Mutations in a minibinder against a Lactobacillus PTS subunit IIB

The starting design was a 90-residue minibinder that sat with its second and third helices against the PTS glucose/sucrose transporter subunit IIB from Lactobacillus. All structures here were modelled, and every effect on binding is a prediction drawn from them rather than a measurement.

Target sequence: MNSNYQEVAKKILVAVGGAENIDEVFNCIARLRFYLKDSNKINYQELELIPEVSESKFEDGQLQILLGQDVEKYYQVLINLMKQTDANRGVKKMSKADEKKKTS

Starting design: MSERERELRRLFRILIRRLRERRSPMLLNFAEDLEYAFEELMEDPSEENVEFMIKSLRKIRRYVDEYFDDEEIEELLDRIIRLIEEIYGQ

Here is the predicted structure of the unmutated complex.
């Protein structure tokens, strides 16, 4: 069990523009593959700083991140992080507390 | 290079060509990633790399069976898996 997967997945998530910027992510045998809402938000310099990322490229509308044999573990952690972000966004969008403050 | 290893390389090249000829985005993704796994196996046939290659081939085998029903590609995958097990298996 390697806690490094969480740290690496967090860095990747930030480098692709956050969960809000991801239309679709999946893994293939060795690569994470992203379809993004805004490809201009990709921070290639941040990706290059991640030692576990052996290669990154953007081709045919797809960002491809080579992670090697552990890609499925990175994918699962990334999906969990995205779910946490969605929950936070849901709470923010349903923030009746802000409306209560205004009515007081 | 052994005769079985030459056969493995030949079958792998045929598999990659067949995957790419389908012009499916997902099969193109698989072909690219399989080449990575195969290069690692050919450079270092460790237990880890053998297991990774077989796992990868089986993943593609399930995908093709489920979405494409392409007997030629399925047969190539099965032949390559068996050959890897013969060359590198315990």
């Amino acid at each position: 069990m390697n806690s490094n997967y969480q740290e690496v997945a967090k860095k990747i998530l930030v480098a692709v523009g956050g969960a809000e910027n991801i239309d679709e992510v999946f893994n293939c045998i060795a690569r994470l593959r992203f379809y993004l809402k805004d490809s201009n938000k990709i921070n290639y310099q941040e990706l290059e700083l991640i030692p576990e990322v052996s290669e990154s490229k953007f081709e045919d509308g797809q960002l491809q991140i080579l992670l090697g044999q552990d890609v499925e573990k990175y994918y699962q952690v990334l999906i969990n992080l995205m779910k946490q972000t969605d929950a936070n966004r849901g709470v923010k969008k349903m923030s009746k507390a802000d409306e209560k403050k205004k009515t007081s | 290079m052994s005769e079985r290893e030459r056969e493995l390389r030949r079958l792998f090249r045929i598999l990659i060509r067949r995957l790419r000829e389908r012009r499916s985005p997902m099969l193109l993704n698989f072909a690219e990633d399989l080449e990575y796994a195969f290069e690692e196996l050919m450079e270092d046939p460790s237990e880890e790399n053998v297991e990774f290659m077989i796992k990868s081939l089986r993943k593609i085998r399930r995908y093709v069976d489920e979405y494409f029903d392409d007997e030629e590609i399925e047969e190539l995958l099965d032949r390559i898996i068996r050959l890897i097990e013969e060359i590198y298996g315990q």

Binder residues F30, D33, L34, F52, S56 and I60 surrounded I29, on a target loop. Binder D33 also hydrogen-bonded to that loop's backbone and formed salt bridges with target R31 and R33. Helix 2 extended across the target's strands at F26 and L66, while helix 3 met target Q69 and E72.

Mutant 1. The binder mutations E to W at position 32 and F to Y at position 52 had a strongly negative predicted effect. E32 had formed salt bridges with target R33 and K57, and F52 had rested against target I29 and Q69. The mutant could not be placed reliably, so it was unclear whether the bulky indole, the added hydroxyl or both were responsible.

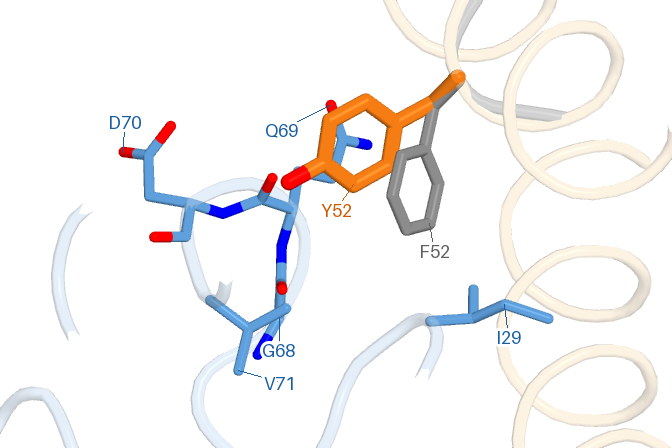
F to Y at position 52, overlaid on the earlier pose near target I29, G68 and Q69, with the old side chain gray, the new one orange and target residues blue. Only one of the repeated predictions is pictured each time, with dashes for its possible hydrogen bonds; the text follows the consensus of the predictions, so the two can differ.

Mutant 2. With F to V at position 30 and Y to I at position 36, predicted affinity fell sharply. F30 had touched target I29, and Y36 had covered target A30, L66 and G68. No dependable binding arrangement emerged. The shorter, branched side chains may have lacked the reach of the rings, though neither mutation was tested alone.

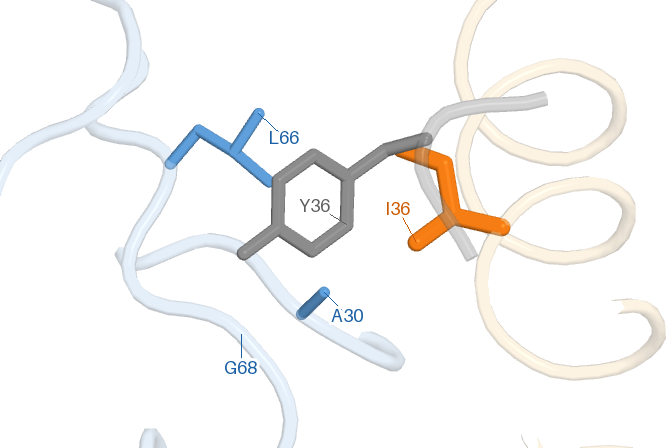
Y to I at position 36, beside target A30, L66 and G68.

Mutant 3. Changing L to V at position 34 and S to T at position 56 gave a mutant that scored far below the starting design. Both original residues had contacted target I29, and the mutant's placement was uncertain. Valine and threonine branch close to the backbone, which could have distorted the pocket or weakened the helices.

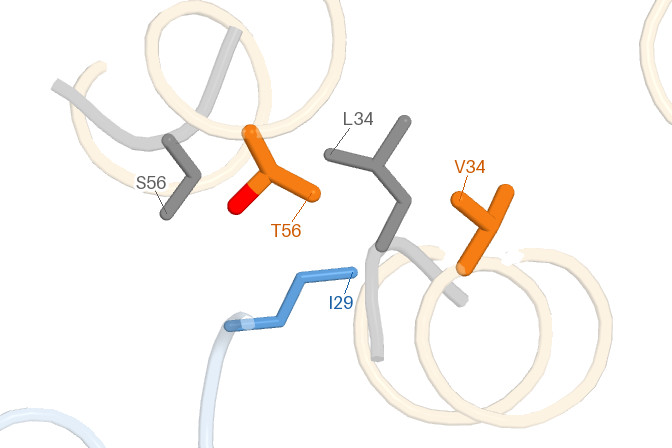
S to T at position 56 and L to V at position 34, around target I29.

Mutant 4. The predicted effect of M to H at position 26 was negative. Methionine had lain against target F26, whereas histidine made no lasting contact. A flexible, nonpolar chain probably suited that aromatic ring better than the more polar imidazole did.

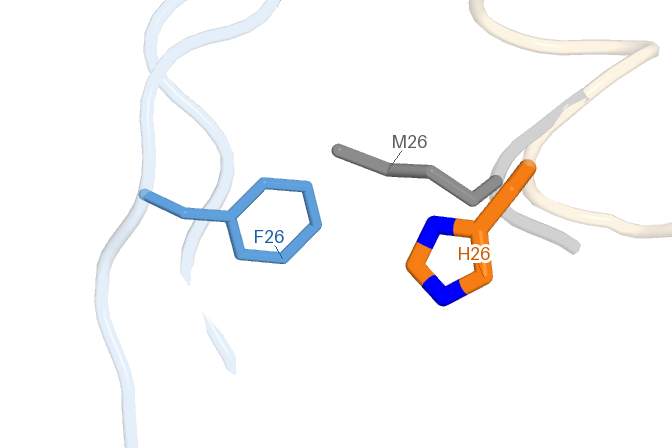
M to H at position 26, next to target F26.

Mutant 5. S to N at position 56 lowered predicted affinity greatly. Serine had fitted against target I29, and with asparagine the model found no convincing way to seat the binder. This single mutation suggested little room for a larger polar group beside the target's isoleucine.

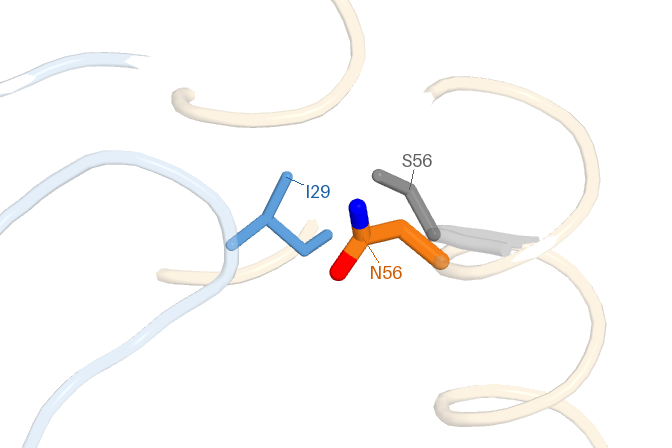
S to N at position 56, superimposed on the earlier pose beside target I29.

Mutant 6. The combination of N to Q at position 49 and I to D at position 60 was far inferior by the score. N49 had hydrogen-bonded to target Q69, and I60 had helped enclose target I29. Burying a carboxylate there was a plausible cause, but the complex was too uncertain to show it, and position 49 may have contributed.

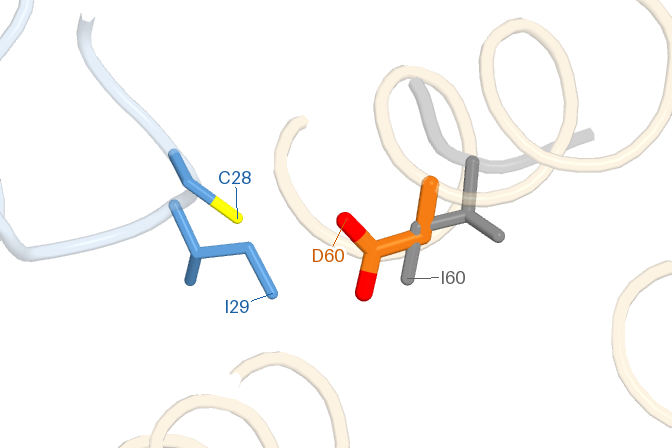
I to D at position 60, near target C28 and I29.

Mutant 7. Predicted affinity dropped steeply with E to L at position 48 and F to I at position 52. Both original side chains had leaned on target Q69, and F52 had also reached target I29. Loss of the broad ring may have mattered, although the mutant gave no trustworthy contacts to examine. The starting design was still the working design.

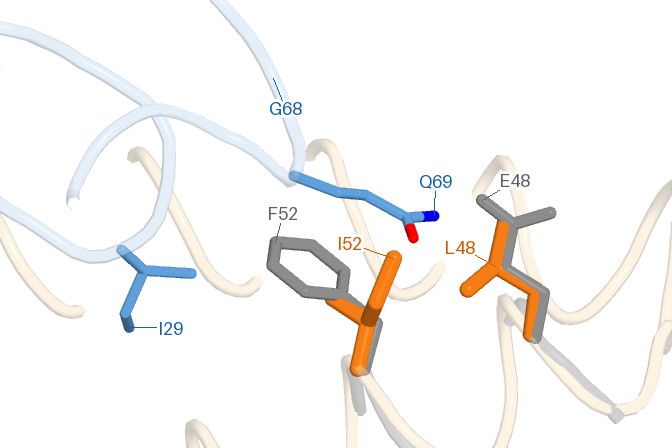
F to I at position 52 and E to L at position 48, laid onto the earlier pose with target I29, G68 and Q69.

Mutant 8. L to S at position 28 and E to Q at position 48 together had a positive predicted effect. Binder position 28 made no consistent target contact in either form. E48 had simply rested against target Q69, while Q48 hydrogen-bonded to it. Pairing of the two amides offered one explanation, though an indirect effect of S28 could not be excluded. Both mutations entered the working design.

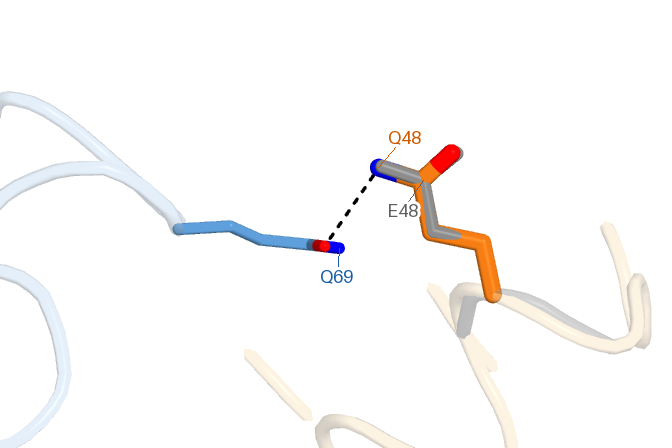
E to Q at position 48 beside target Q69, with the old binder laid onto the new pose.

Mutant 9. With F to W at position 52, predicted affinity rose. Tryptophan kept the contacts with target I29 and Q69 and added target A30 and G68, apparently spanning the two loops more fully. Binder Q48 also settled against target Q69, while binder Y36 lost target G68 and binder E40 lost a hydrogen bond to target Q69. W52 was carried forward.

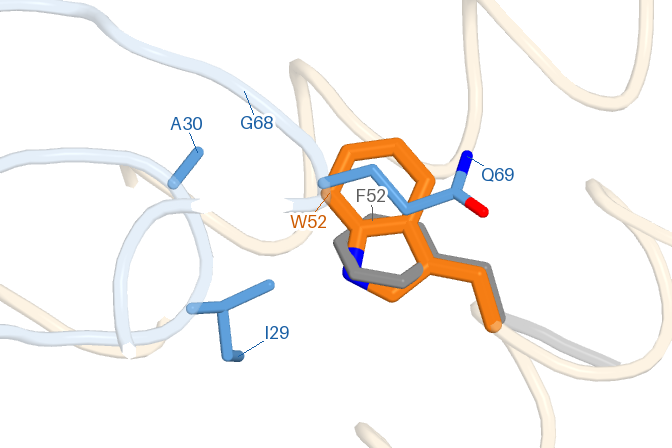
F to W at position 52, among target I29, A30, G68 and Q69.

Mutant 10. A mutant carrying S to D at position 24 and W to F at position 52 scored below the working design and was dropped. S24, in a binder loop, had hydrogen-bonded to target E99; aspartate, which shares glutamate's charge, found no stable partner. F52 gave up target A30 and G68, and the binder shifted, loosening its Q48 from target Q69. The result agreed with mutant 9, although either mutation could have contributed.

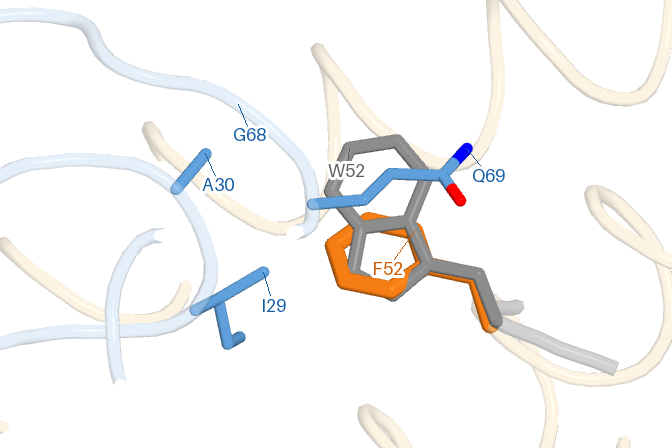
W to F at position 52, with target I29, A30, G68 and Q69.

Mutant 11. F to D at position 30 was inferior by the score and was not kept. The ring had pressed against target I29, but aspartate only grazed target C28 and I29, and binder M26 lost its contact with target C28. A short, charged side chain presumably covered this nonpolar patch poorly.

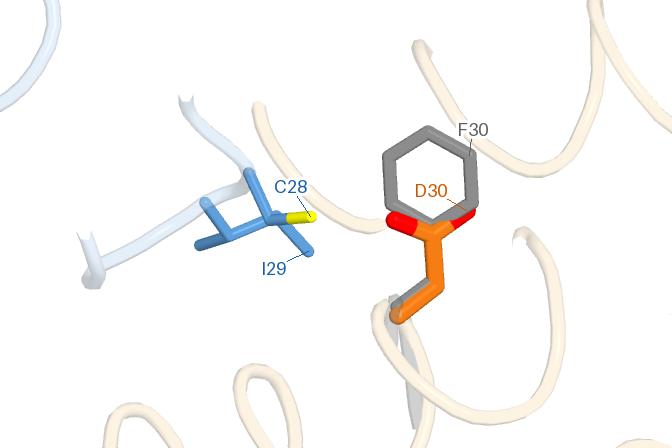
F to D at position 30, facing target C28 and I29.

Mutant 12. E to Q at position 32 raised predicted affinity. In the working design, E32 had formed salt bridges with target R31, R33 and K57. Glutamine stayed against target R31 and hydrogen-bonded to target R33 and Q64, and binder K59 gained a hydrogen bond to the backbone of target C28. An amide both donates and accepts hydrogen bonds, and it may also have avoided repulsion from target E59, which lay near E32 at the start. Q32 was retained.

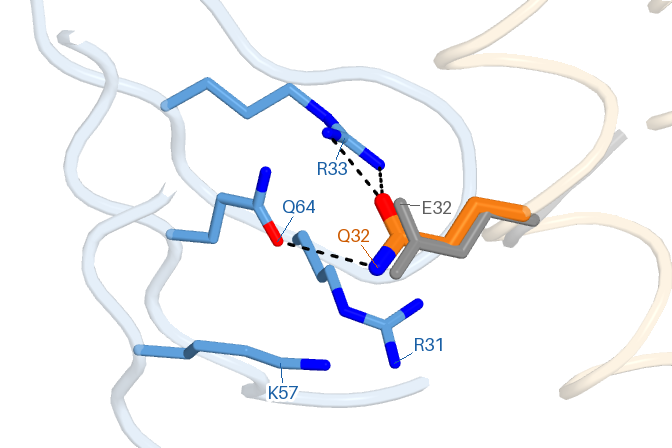
E to Q at position 32, among target R31, R33, K57 and Q64.

Mutant 13. F to Y at position 30 with K to G at position 55 left predicted affinity about level. Tyrosine preserved the ring's contacts with target C28 and I29. K55 had only brushed target E72, so its removal probably cost little. Binder K59 lost its hydrogen bond to target C28, and the working design stayed as it was.

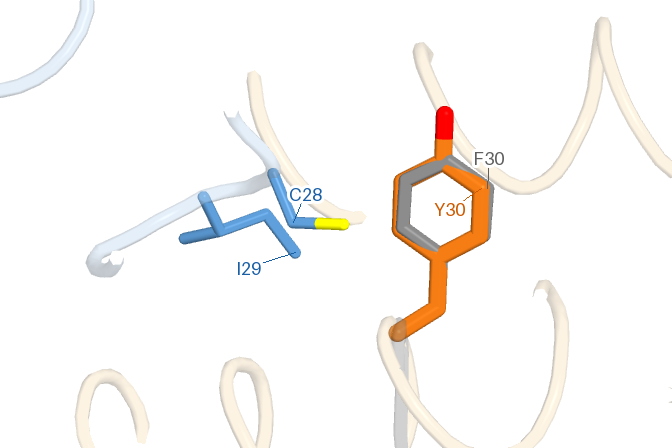
F to Y at position 30, alongside target C28 and I29.

Mutant 14. For L to Q at position 27 and A to Q at position 37, the predicted effect was strongly negative. Position 27 lost a faint contact with target E99. Q37 pressed on target I29, which alanine had hardly reached, while binder D33 lost its hydrogen bonds to the backbone of target I29 and R31, and binder N29 lost its backbone hydrogen bond to target R33. The longer residue at 37 may have displaced the loop, but it was not tested alone. Neither mutation was kept.

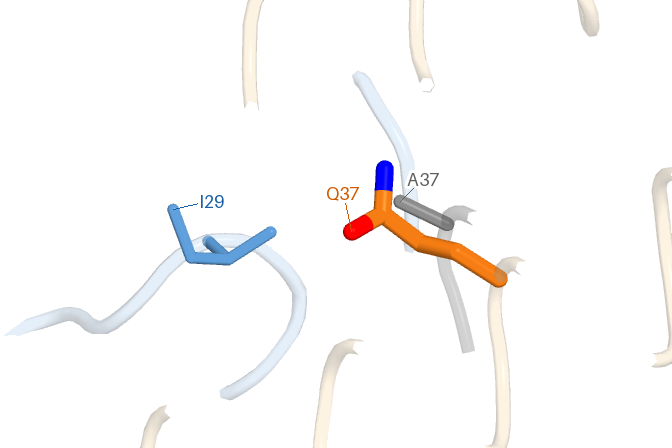
A to Q at position 37, beside target I29.

Mutant 15. The pair A to V at position 37 and S to G at position 56 was superior by the score. V37 lightly touched target I29 and A30, and G56 made less contact with target I29 than serine had. Binder W52 traded packing against that residue for a hydrogen bond to its backbone. Binder Y36 lost target A30, and binder N49 lost its hydrogen bond to target Q69. Redistributing bulk may have let the loop sit more comfortably, though the contacts explained the gain only partly. Both mutations joined the working design.

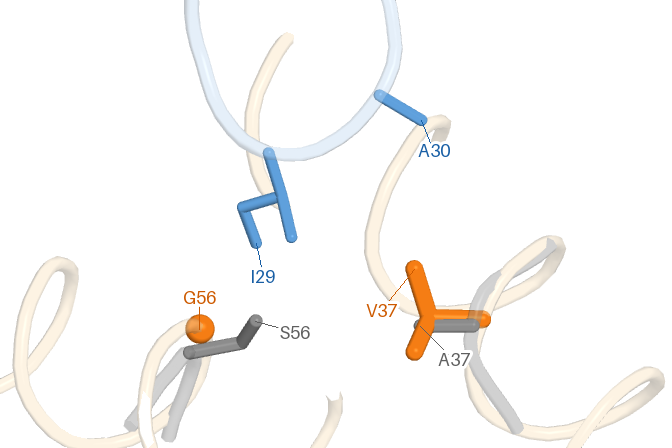
A to V at position 37 and S to G at position 56, around target I29 and A30.

Mutant 16. N to Y at position 29 scored about the same as the working design. Tyrosine kept the packing against target F26 and R33 and the backbone hydrogen bond to R33. It exchanged the other hydrogen bond to that arginine for bonds to target Y35 and Q62, while binder M26 lost target C28. Gains and losses seemed to cancel, and the mutation was not adopted.

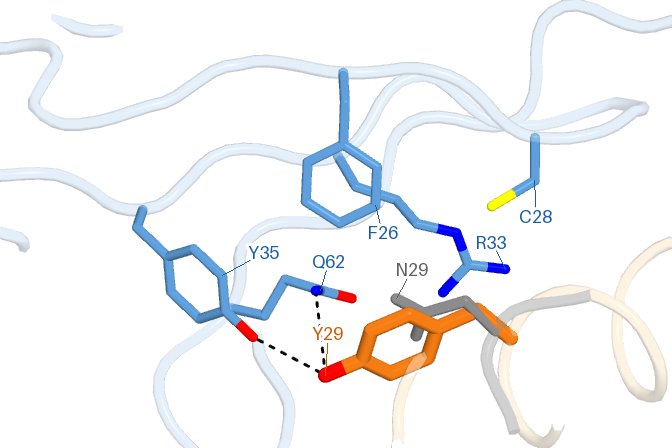
N to Y at position 29, with target F26, R33, Y35 and Q62.

The best design overall was mutant 15, which scored far above the start and had a confidently predicted interface. It carried L to S at position 28, E to Q at 32, A to V at 37, E to Q at 48, F to W at 52 and S to G at 56.

Final design: MSERERELRRLFRILIRRLRERRSPMLSNFAQDLEYVFEELMEDPSEQNVEWMIKGLRKIRRYVDEYFDDEEIEELLDRIIRLIEEIYGQ

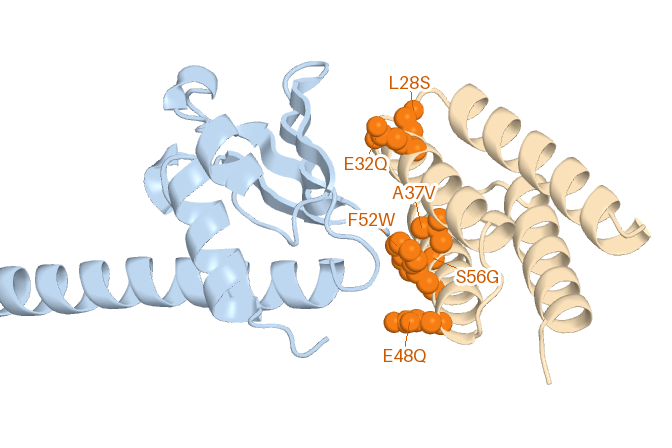
The whole final complex, with the target pale blue, the binder pale orange and side chains that differ from the start as orange spheres.

The predictions favored a binder that enclosed target I29 with nonpolar side chains while hydrogen-bonding to the surrounding backbone. In the binder, an aromatic ring at 30, L34 and I60 supplied the enclosure, and D33, W52 and K59 supplied the bonds. D33 and K59 also formed salt bridges, although neither was mutated to test its importance. Single mutations supported tryptophan at 52 across the two target loops, glutamine over glutamate at 32, and methionine over histidine at 26. Position 29 accepted asparagine or tyrosine. Binder Q48 opposite target Q69, and V37 with G56, were favored only within paired mutations.

The predictions disfavored charged or larger polar side chains around target I29, most clearly aspartate at binder position 30 and asparagine at 56. Paired mutations suggested the same caution for aspartate at 60 and glutamine at 37, and for replacing the rings at 30, 36 and 52 with smaller branched side chains.